Redesigning an antibody Fv against chromosomal protein MC1

Target, chromosomal protein MC1: MSEKKYFVLMENGKDTSTVYHNKQPRQAALKAANKGHKDIRLRERGTDKVHVFTGQRNQVPKPASAPAWLKGDTVWKANVSKVGIERL

Starting Fv, with heavy (H:) and light (L:) chains each numbered sequentially: VH: QVQLVQSGAEVRKPGASVTVSCKTSGYILNNSHMVWVRQAPGQGLEWMGVINLQNGYTYFAQKFKGRVTLTRDTSTSTVFMELSSLRSDDTAIYYCARIDIEFYDDGDITIKAFWGQGTLVTVSS VL: DIVMTQSPLSLPVTPGEAASISCRSSQSVLSSGGIDYLDWYLQKPGQSPQLLIYLASKRYTGVPHRFSGSGSGTEFTLKISRVEAEDVGVYYCMQKLHGMTFGQGTKVEIK

Co-folded model of the target and the binder:
């Protein structure tokens, strides 16, 4: 199992106070997308490496694992697409 | 950031009905729900039912079917819990709780829970 | 319907000692997707309930690491590795697969 890393969410070229603690940058990007971020830039803390994603939320069919009280046909699900890596 | 604010304490006589409101803030998705739980004096927590904040679907505990009604007003982000045919053993603190289930493309699921302050309903003659 | 049974119902502890609370369900709360819909709540005196552990073992935001949850299916355990004075209150397990059902509660207090 890979060790978790810290990813700092960036806005307007600067670090924000939001930090994700995940094994992979895509996991952190998914959390940012779930908060509504569409242009996602995540700097590995202690480095100049910035992971860039696009993010969105979509309505998808409700999973079979959902509990009985979660009525309805769809749920919102966060997803991301990798854009690349940038160096500061 | 999400806050739940419930209406104030109520006093009723047996046979009456009561409505408790719960206003929520924050973004609402189709996987956002309002749960109602009560607690009689000195007793444990008792689930009453749940309403989906976006589509209005409900699911009730069997004990309360026929007596509890859950409705929502999407324009004010407010849920209303009505309990009818009140009896003295309905005296309790009534809580609303917002439960958000968050789904991620990697298969992860997280739960967020926010509780109202509680509303005392007293049923006495 | 589904019954949630906690043990013990009263748990006096000395500060700094470990505590363990068990929760048994009359039906499995493990979903077909392999997720246990079992939460743990703490209700401190005079307060609304607060979520501690969700989906059997996931620690809620801001909950100290001394709290841990384990188990699957019908048997679940909440552990507090080193009880502090602020941990007093009533602990509830709650299943949320088949509607929602709370256990009876376990009152934790300093002896």

All structures and outcomes here are computed predictions, not measurements.

1. From what the model says, H:Tyr59Asn + H:Tyr104Asn likely diminishes binding greatly, so the starting design remains the parent, the best design so far. In it, H:Tyr59 of CDR-H2 lies against target loop residues Ala68, Trp69 and Lys71. H:Tyr104 of CDR-H3 rests on target Leu30, Lys31, Asn34 and Ala78 and hydrogen-bonds to Asn34. The candidate cannot be placed reliably on the target. Lost aromatic surface is a plausible cause, though neither change can be blamed alone.

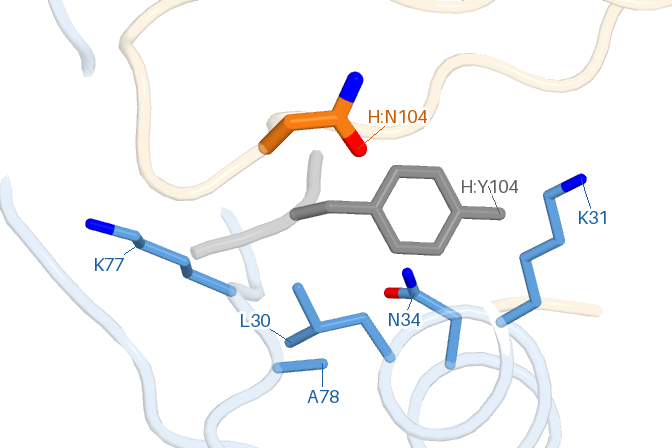
H:Tyr104Asn, with the old side chain gray, the new one orange, and target Leu30, Lys31, Asn34, Lys77 and Ala78 blue. Throughout, dashed lines are the polar contacts of just the one model drawn; only those that persist from model to model count as bonds in the text.

2. Seemingly, the H:Asn30Pro candidate's predicted affinity is about the same as that of the parent, which stays. In CDR-H1, H:Asn30 hydrogen-bonds to target Thr74 and the Trp76 backbone, and sits against Val75 and Trp76. Proline keeps only the packing against Trp76, which suggests that those hydrogen bonds bring little net benefit.

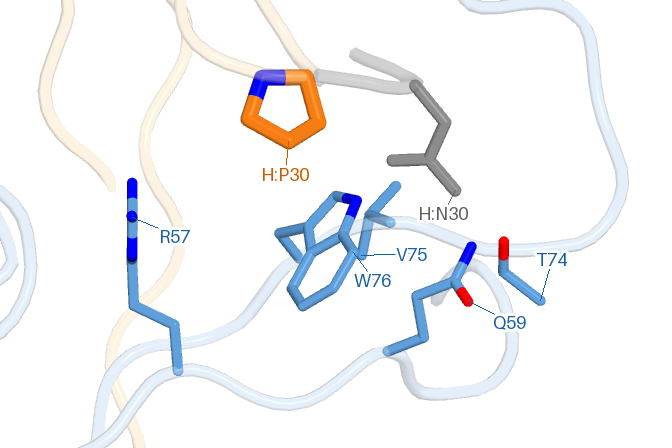
H:Asn30Pro beside target Thr74, Val75 and Trp76.

3. In this binder, H:Tyr57Phe is not expected to alter binding appreciably, and it is not kept. Either ring at this CDR-H2 position lies against target Lys71 and Gly72, so the tyrosine hydroxyl appears dispensable.

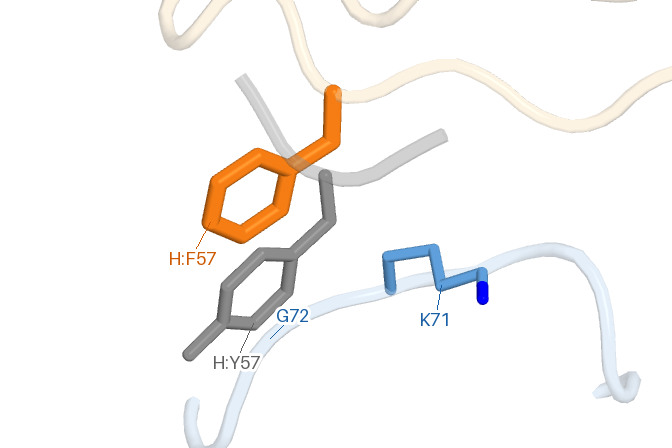
H:Tyr57Phe beside target Lys71 and Gly72.

4. Should the binder carry H:Asn30Gly, its predicted affinity will rise, and this candidate becomes the parent. Glycine gives up the asparagine's hydrogen bonds and only grazes target Arg57 and Trp76, so direct contacts do not explain the gain. It may let CDR-H1 adopt a backbone shape less accessible to asparagine or proline.

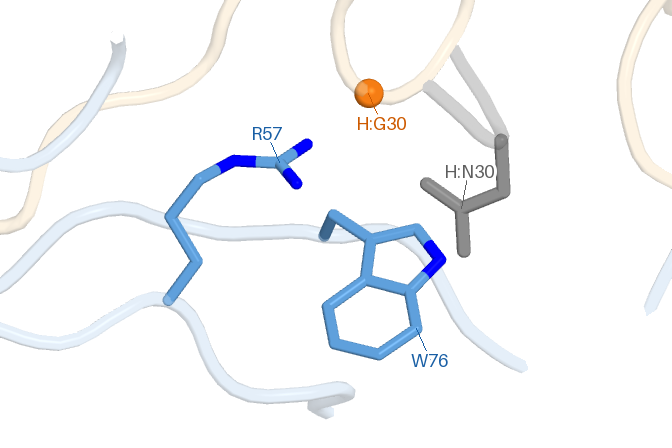
H:Asn30Gly near target Arg57 and Trp76, with the old binder laid onto the new pose.

5. H:His33Phe weakens modelled binding and is dropped. In the parent, this CDR-H1 histidine touches target Trp69, while phenylalanine reaches Leu70 as well. The added contact does not account for the loss. Perhaps the site suits a smaller, more polar ring.

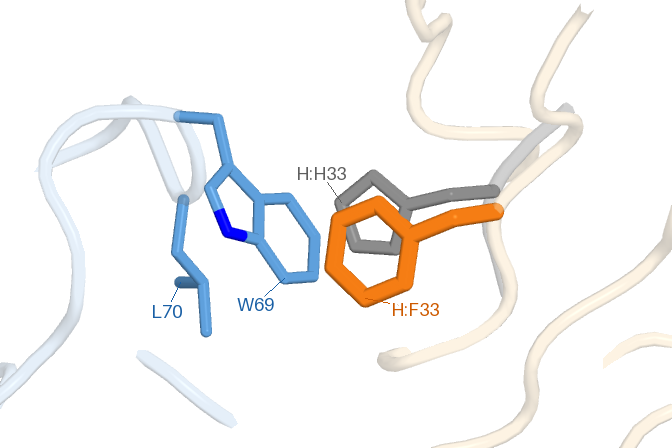
H:His33Phe beside target Trp69 and Leu70.

6. From what the model says, L:Gly99Arg likely has no real effect on binding, so the parent stands. The CDR-L3 glycine only brushes target Trp69, and arginine finds no lasting partner on the target. Nearby, L:Lys96 gains packing against Trp69 while L:Leu97 loses it against target Pro67, shifts that may offset each other.

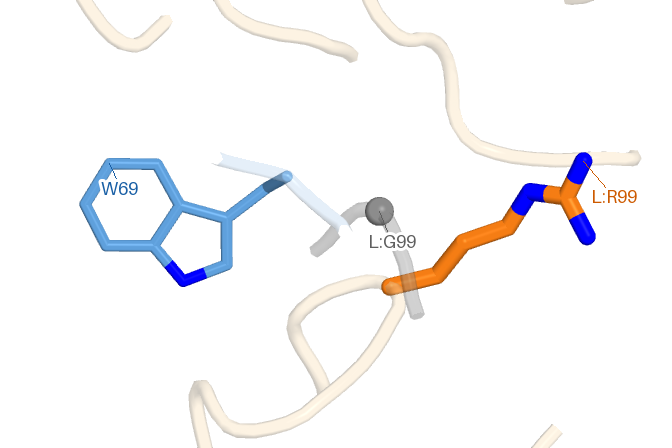
L:Gly99Arg near target Trp69.

7. Seemingly, the H:Phe103His + H:Ile109Asn candidate's computed affinity is far lower than the parent's, and it is discarded. Within CDR-H3, H:Phe103 nestles among target Pro63, Leu70, Val75 and Lys77 and pairs its backbone with that of Ala78, whereas H:Ile109 scarcely reaches target Ser65. No dependable pose emerges for the candidate. A polar ring in that largely hydrophobic patch is a reasonable suspect, but the pair does not isolate it.

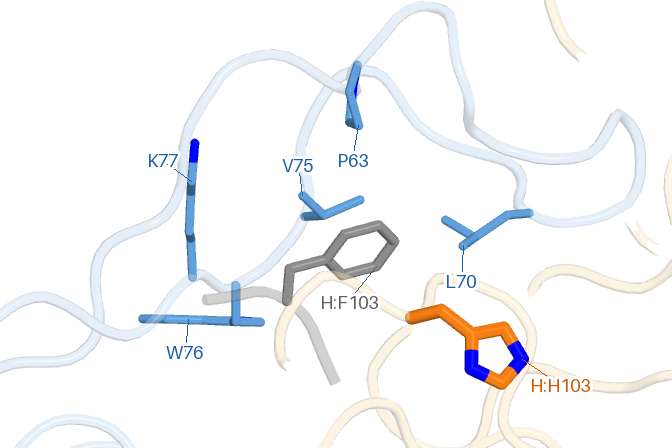
H:Phe103His among target Pro63, Leu70, Val75 and Lys77, with the candidate laid onto the parent's pose.

8. In this binder, H:Tyr57Leu + L:Lys96Ile boosts predicted binding, and both changes pass into the new parent. H:Leu57 keeps the contact with target Lys71 but leaves Gly72, and L:Ile96 in CDR-L3 retains the lysine's main-chain hydrogen bond to target Trp69. Elsewhere, H:Asn52 and H:Asn55 gain hydrogen bonds to the Lys71 backbone, and H:His33 reaches target Leu70. In exchange, H:Phe103 leaves target Pro63, and L:Ser32 and L:Tyr37 lose bonds to the target backbone at Ala64 and Ser65. The target loop may now sit more snugly against CDR-H2, though neither change can take sole credit.

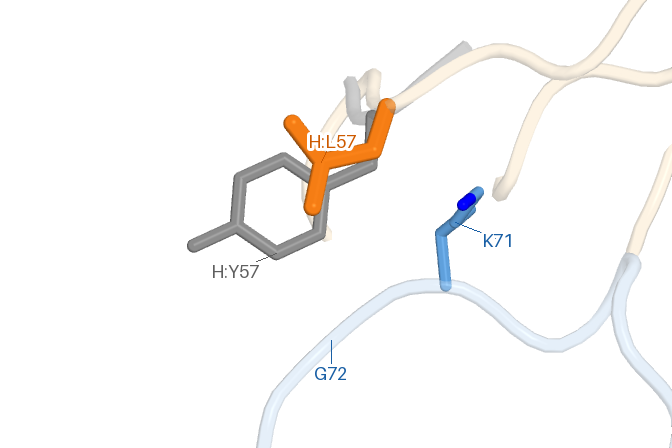
H:Tyr57Leu beside target Lys71 and Gly72.

9. Should the binder carry H:Leu57Glu, its affinity is expected to fall, so leucine stays. Glutamate still lies along target Lys71, without forming a salt bridge, and adds a hydrogen bond to the Gly72 backbone. L:Tyr37 also regains its bond to target Ser65. However, H:Asn52 and H:Asn55 lose their hold on the Lys71 backbone, which may be worth more.

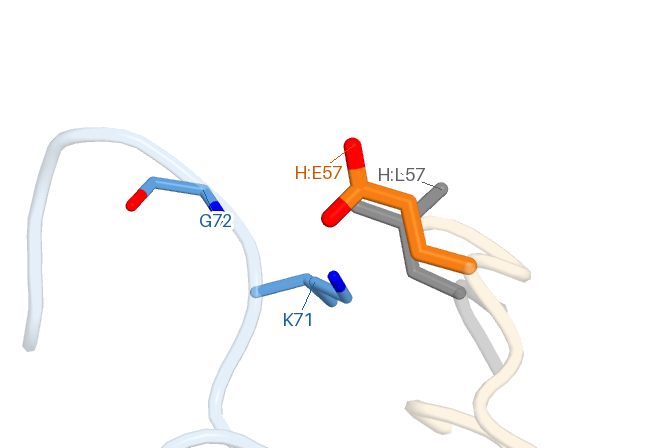
H:Leu57Glu beside target Lys71 and Gly72.

10. H:Asn52Arg + H:Phe103Asn weakens computed binding and is set aside. H:Arg52 in CDR-H2 keeps the bond to the target backbone at Lys71 and adds another at Thr74. H:Asn103 holds on to target Lys77 and Ala78 and bonds to the Trp76 backbone, but no longer covers Leu70 or Val75. Meanwhile, H:Ile101 gains target Trp69 and L:Ser31 loses Ser65. The new polar contacts probably fail to repay the lost hydrophobic packing, although either change could be responsible.

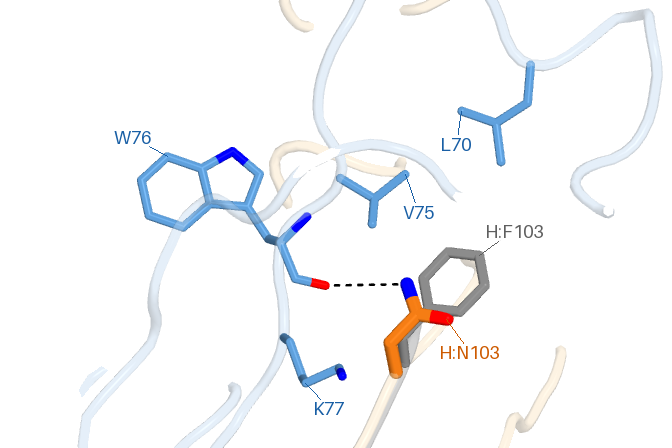
H:Phe103Asn among target Leu70, Val75, Trp76 and Lys77.

11. From what the model says, H:His33Phe + L:Ser31Ala likely diminishes binding, and the parent is retained. Phenylalanine touches target Trp69 and Leu70 just as histidine now does, and alanine in CDR-L1 still meets target Ser65. New packing of H:Leu29, H:Asn31 and H:Ile101 against target Trp76, Val75 and Trp69, respectively, leaves the loss unexplained. The result agrees with that of H:His33Phe alone, while the alanine's effect is unknown.

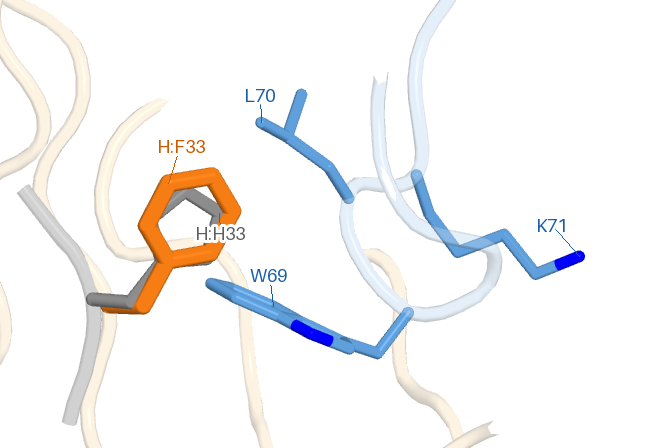
H:His33Phe beside target Trp69, Leu70 and Lys71.

12. Seemingly, the H:Ile101Met candidate's modelled affinity roughly matches the parent's, so isoleucine stays. This CDR-H3 residue touches target Leu70, and the longer methionine extends to Pro67 and Trp69 too. H:Lys112 also ceases to sit near the like charge of target Lys35. The cost of ordering a flexible side chain may cancel these apparent gains.

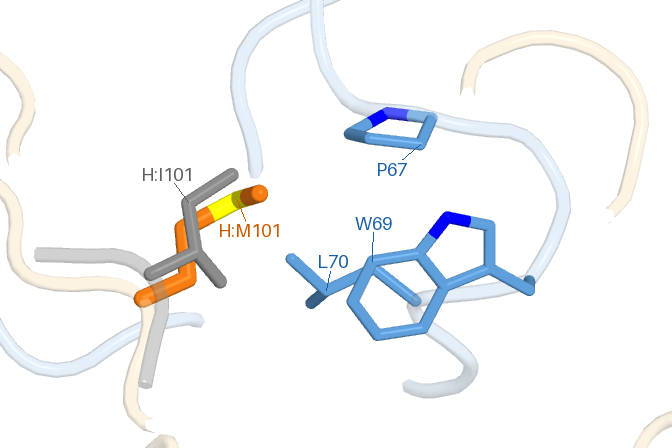
H:Ile101Met beside target Pro67, Trp69 and Leu70.

13. In this binder, H:Asp106Ser reduces predicted binding sharply and is rejected. The CDR-H3 aspartate rests against Leu30 in the target helix, which serine hardly reaches. Beyond that, H:Asp105 loses its salt bridge to target Arg26, and H:Asn55 its bond to the Lys71 backbone. H:Asp106 may therefore help position its loop, while supplying negative charge near a basic stretch of the target.

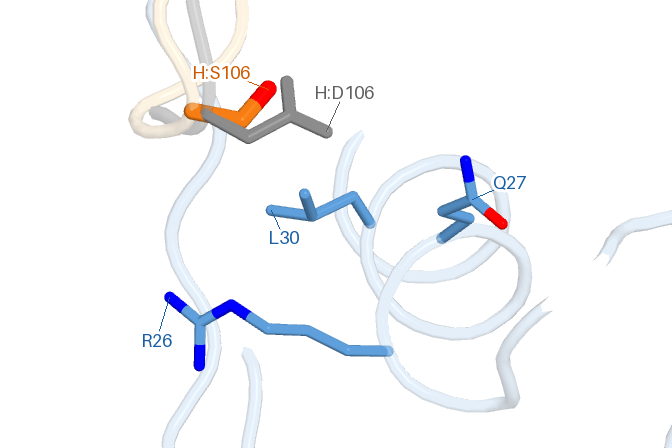
H:Asp106Ser near target Arg26, Gln27 and Leu30.

14. Should the binder carry H:Phe103Arg + L:Tyr37Phe, its computed affinity will fall steeply, so neither change is kept. In the parent, H:Phe103 covers target Leu70, Val75 and Lys77, and L:Tyr37 of CDR-L1 leans on target Pro67. The candidate's pose is too uncertain to interpret. Arginine would bring positive charge beside hydrophobic residues and a lysine, a likely mismatch, although the lost tyrosine hydroxyl could contribute.

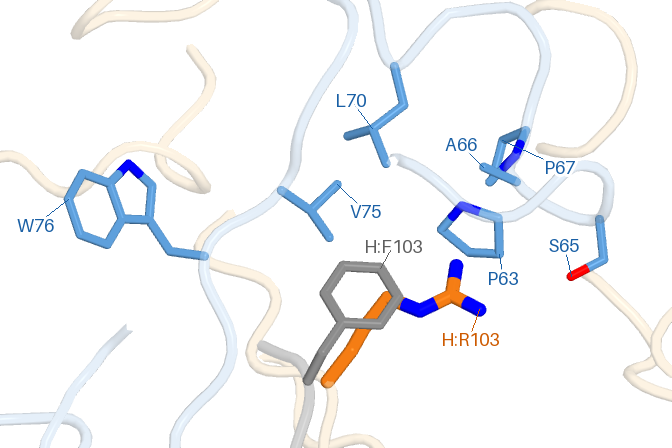
H:Phe103Arg near target Pro63, Pro67, Leu70 and Val75, with the candidate laid onto the parent's pose.

15. H:Asn55Phe weakens predicted binding and is not adopted. Phenylalanine cannot reproduce this CDR-H2 asparagine's hydrogen bond to the target Lys71 backbone, and it merely skims target Gln59. H:Asn52 loses its bond to Lys71 too, and a bond gained between H:Glu102 and target Asn34 apparently does not compensate. As with H:Leu57Glu, releasing the Lys71 backbone accompanies a poorer result.

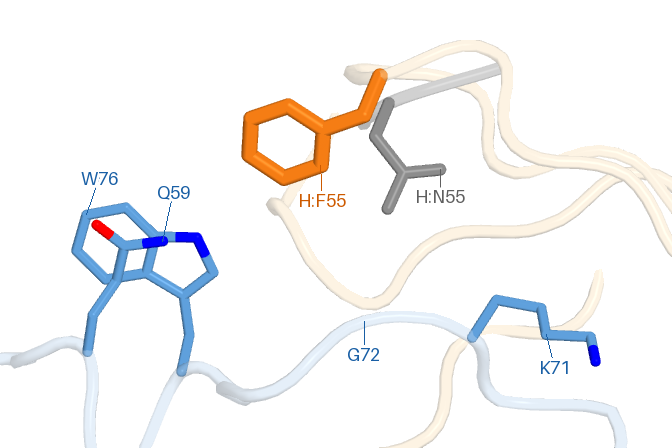
H:Asn55Phe near target Gln59, Lys71, Gly72 and Trp76.

16. From what the model says, L:Ile96Thr likely diminishes binding, so isoleucine remains. Both residues hydrogen-bond to target Trp69 through their main chain, and the contacts offer no explanation. Since both are beta-branched, threonine's smaller size or greater polarity may be the drawback.

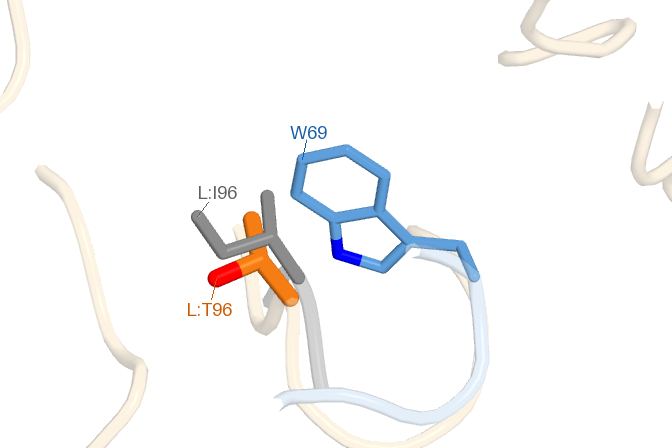
L:Ile96Thr beside target Trp69.

17. Seemingly, the L:Ile96Leu candidate's predicted affinity is level with that of the parent, which is kept. The main-chain bond to target Trp69 again persists. Together with the threonine result, this suggests that hydrophobic bulk matters more here than exact branching.

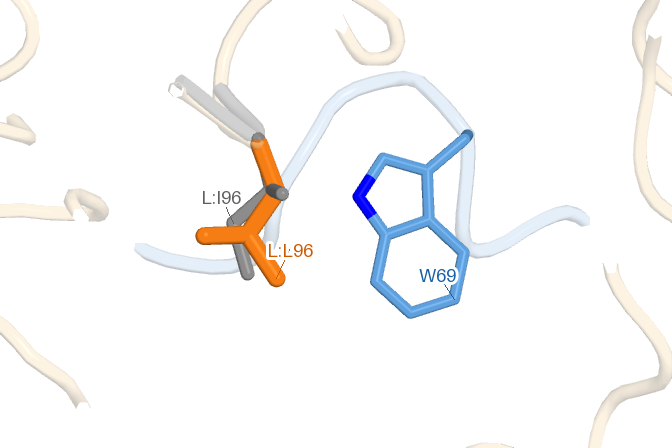
L:Ile96Leu beside target Trp69.

18. In this binder, H:Glu102Asp boosts modelled binding and is carried forward. The parent's CDR-H3 glutamate only rests against Asn34 of the target helix. Aspartate keeps that contact and adds a hydrogen bond, while H:His33 loses touch with target Leu70. Glutamate makes such a bond in some earlier designs, so the shorter side chain may simply hold it more consistently.

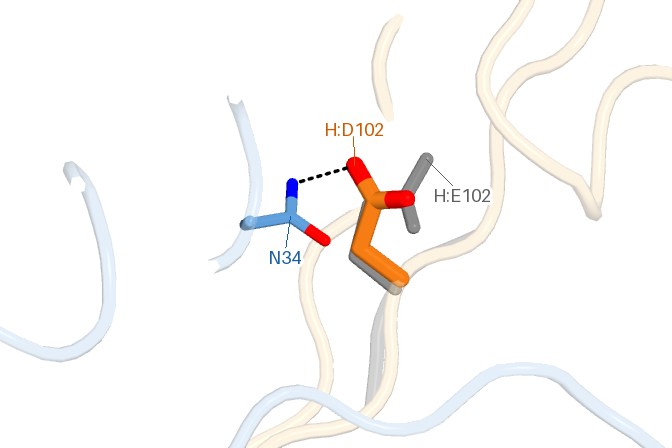
H:Glu102Asp beside target Asn34.

The best design overall carries H:Asn30Gly + H:Tyr57Leu + H:Glu102Asp + L:Lys96Ile. It is predicted to bind far better than the starting Fv, and its interface is modelled with confidence.

Final Fv: VH: QVQLVQSGAEVRKPGASVTVSCKTSGYILGNSHMVWVRQAPGQGLEWMGVINLQNGLTYFAQKFKGRVTLTRDTSTSTVFMELSSLRSDDTAIYYCARIDIDFYDDGDITIKAFWGQGTLVTVSS VL: DIVMTQSPLSLPVTPGEAASISCRSSQSVLSSGGIDYLDWYLQKPGQSPQLLIYLASKRYTGVPHRFSGSGSGTEFTLKISRVEAEDVGVYYCMQILHGMTFGQGTKVEIK

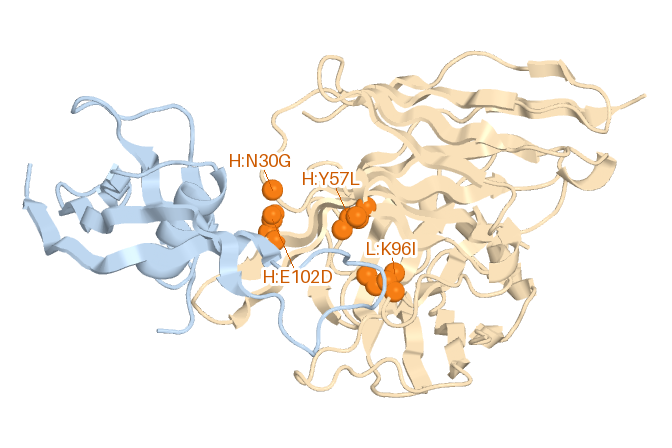
The whole final complex, with the target pale blue, the binder pale orange and the side chains that differ from the start as orange spheres.

Along MC1's helix and neighboring strand, the predictions favor an aromatic, acidic CDR-H3. H:Phe103 covers target Leu70, Val75 and Lys77, and H:Tyr104 lies across Leu30, Lys31 and Asn34. Every candidate replacing either ring fares worse, though always alongside another change. Aspartate suits H:102 for bonding to target Asn34 and H:105 for pairing with Arg26, and at H:106 it seems to support that salt bridge.

At the target loop around Trp69 and Lys71, the predictions favor H:Asn52 and H:Asn55 bonding to the backbone, with H:His33, H:Leu57 and H:Tyr59 providing packing. They also prefer isoleucine or leucine at L:96, and glycine at H:30 near the target strand.

They argue against polar or charged replacements for the CDR-H3 rings, phenylalanine at H:33 or H:55, glutamate at H:57, serine at H:106 and threonine at L:96. Extra contacts alone are a poor guide to predicted affinity, so judge each change also by what it does to its neighbors' interactions.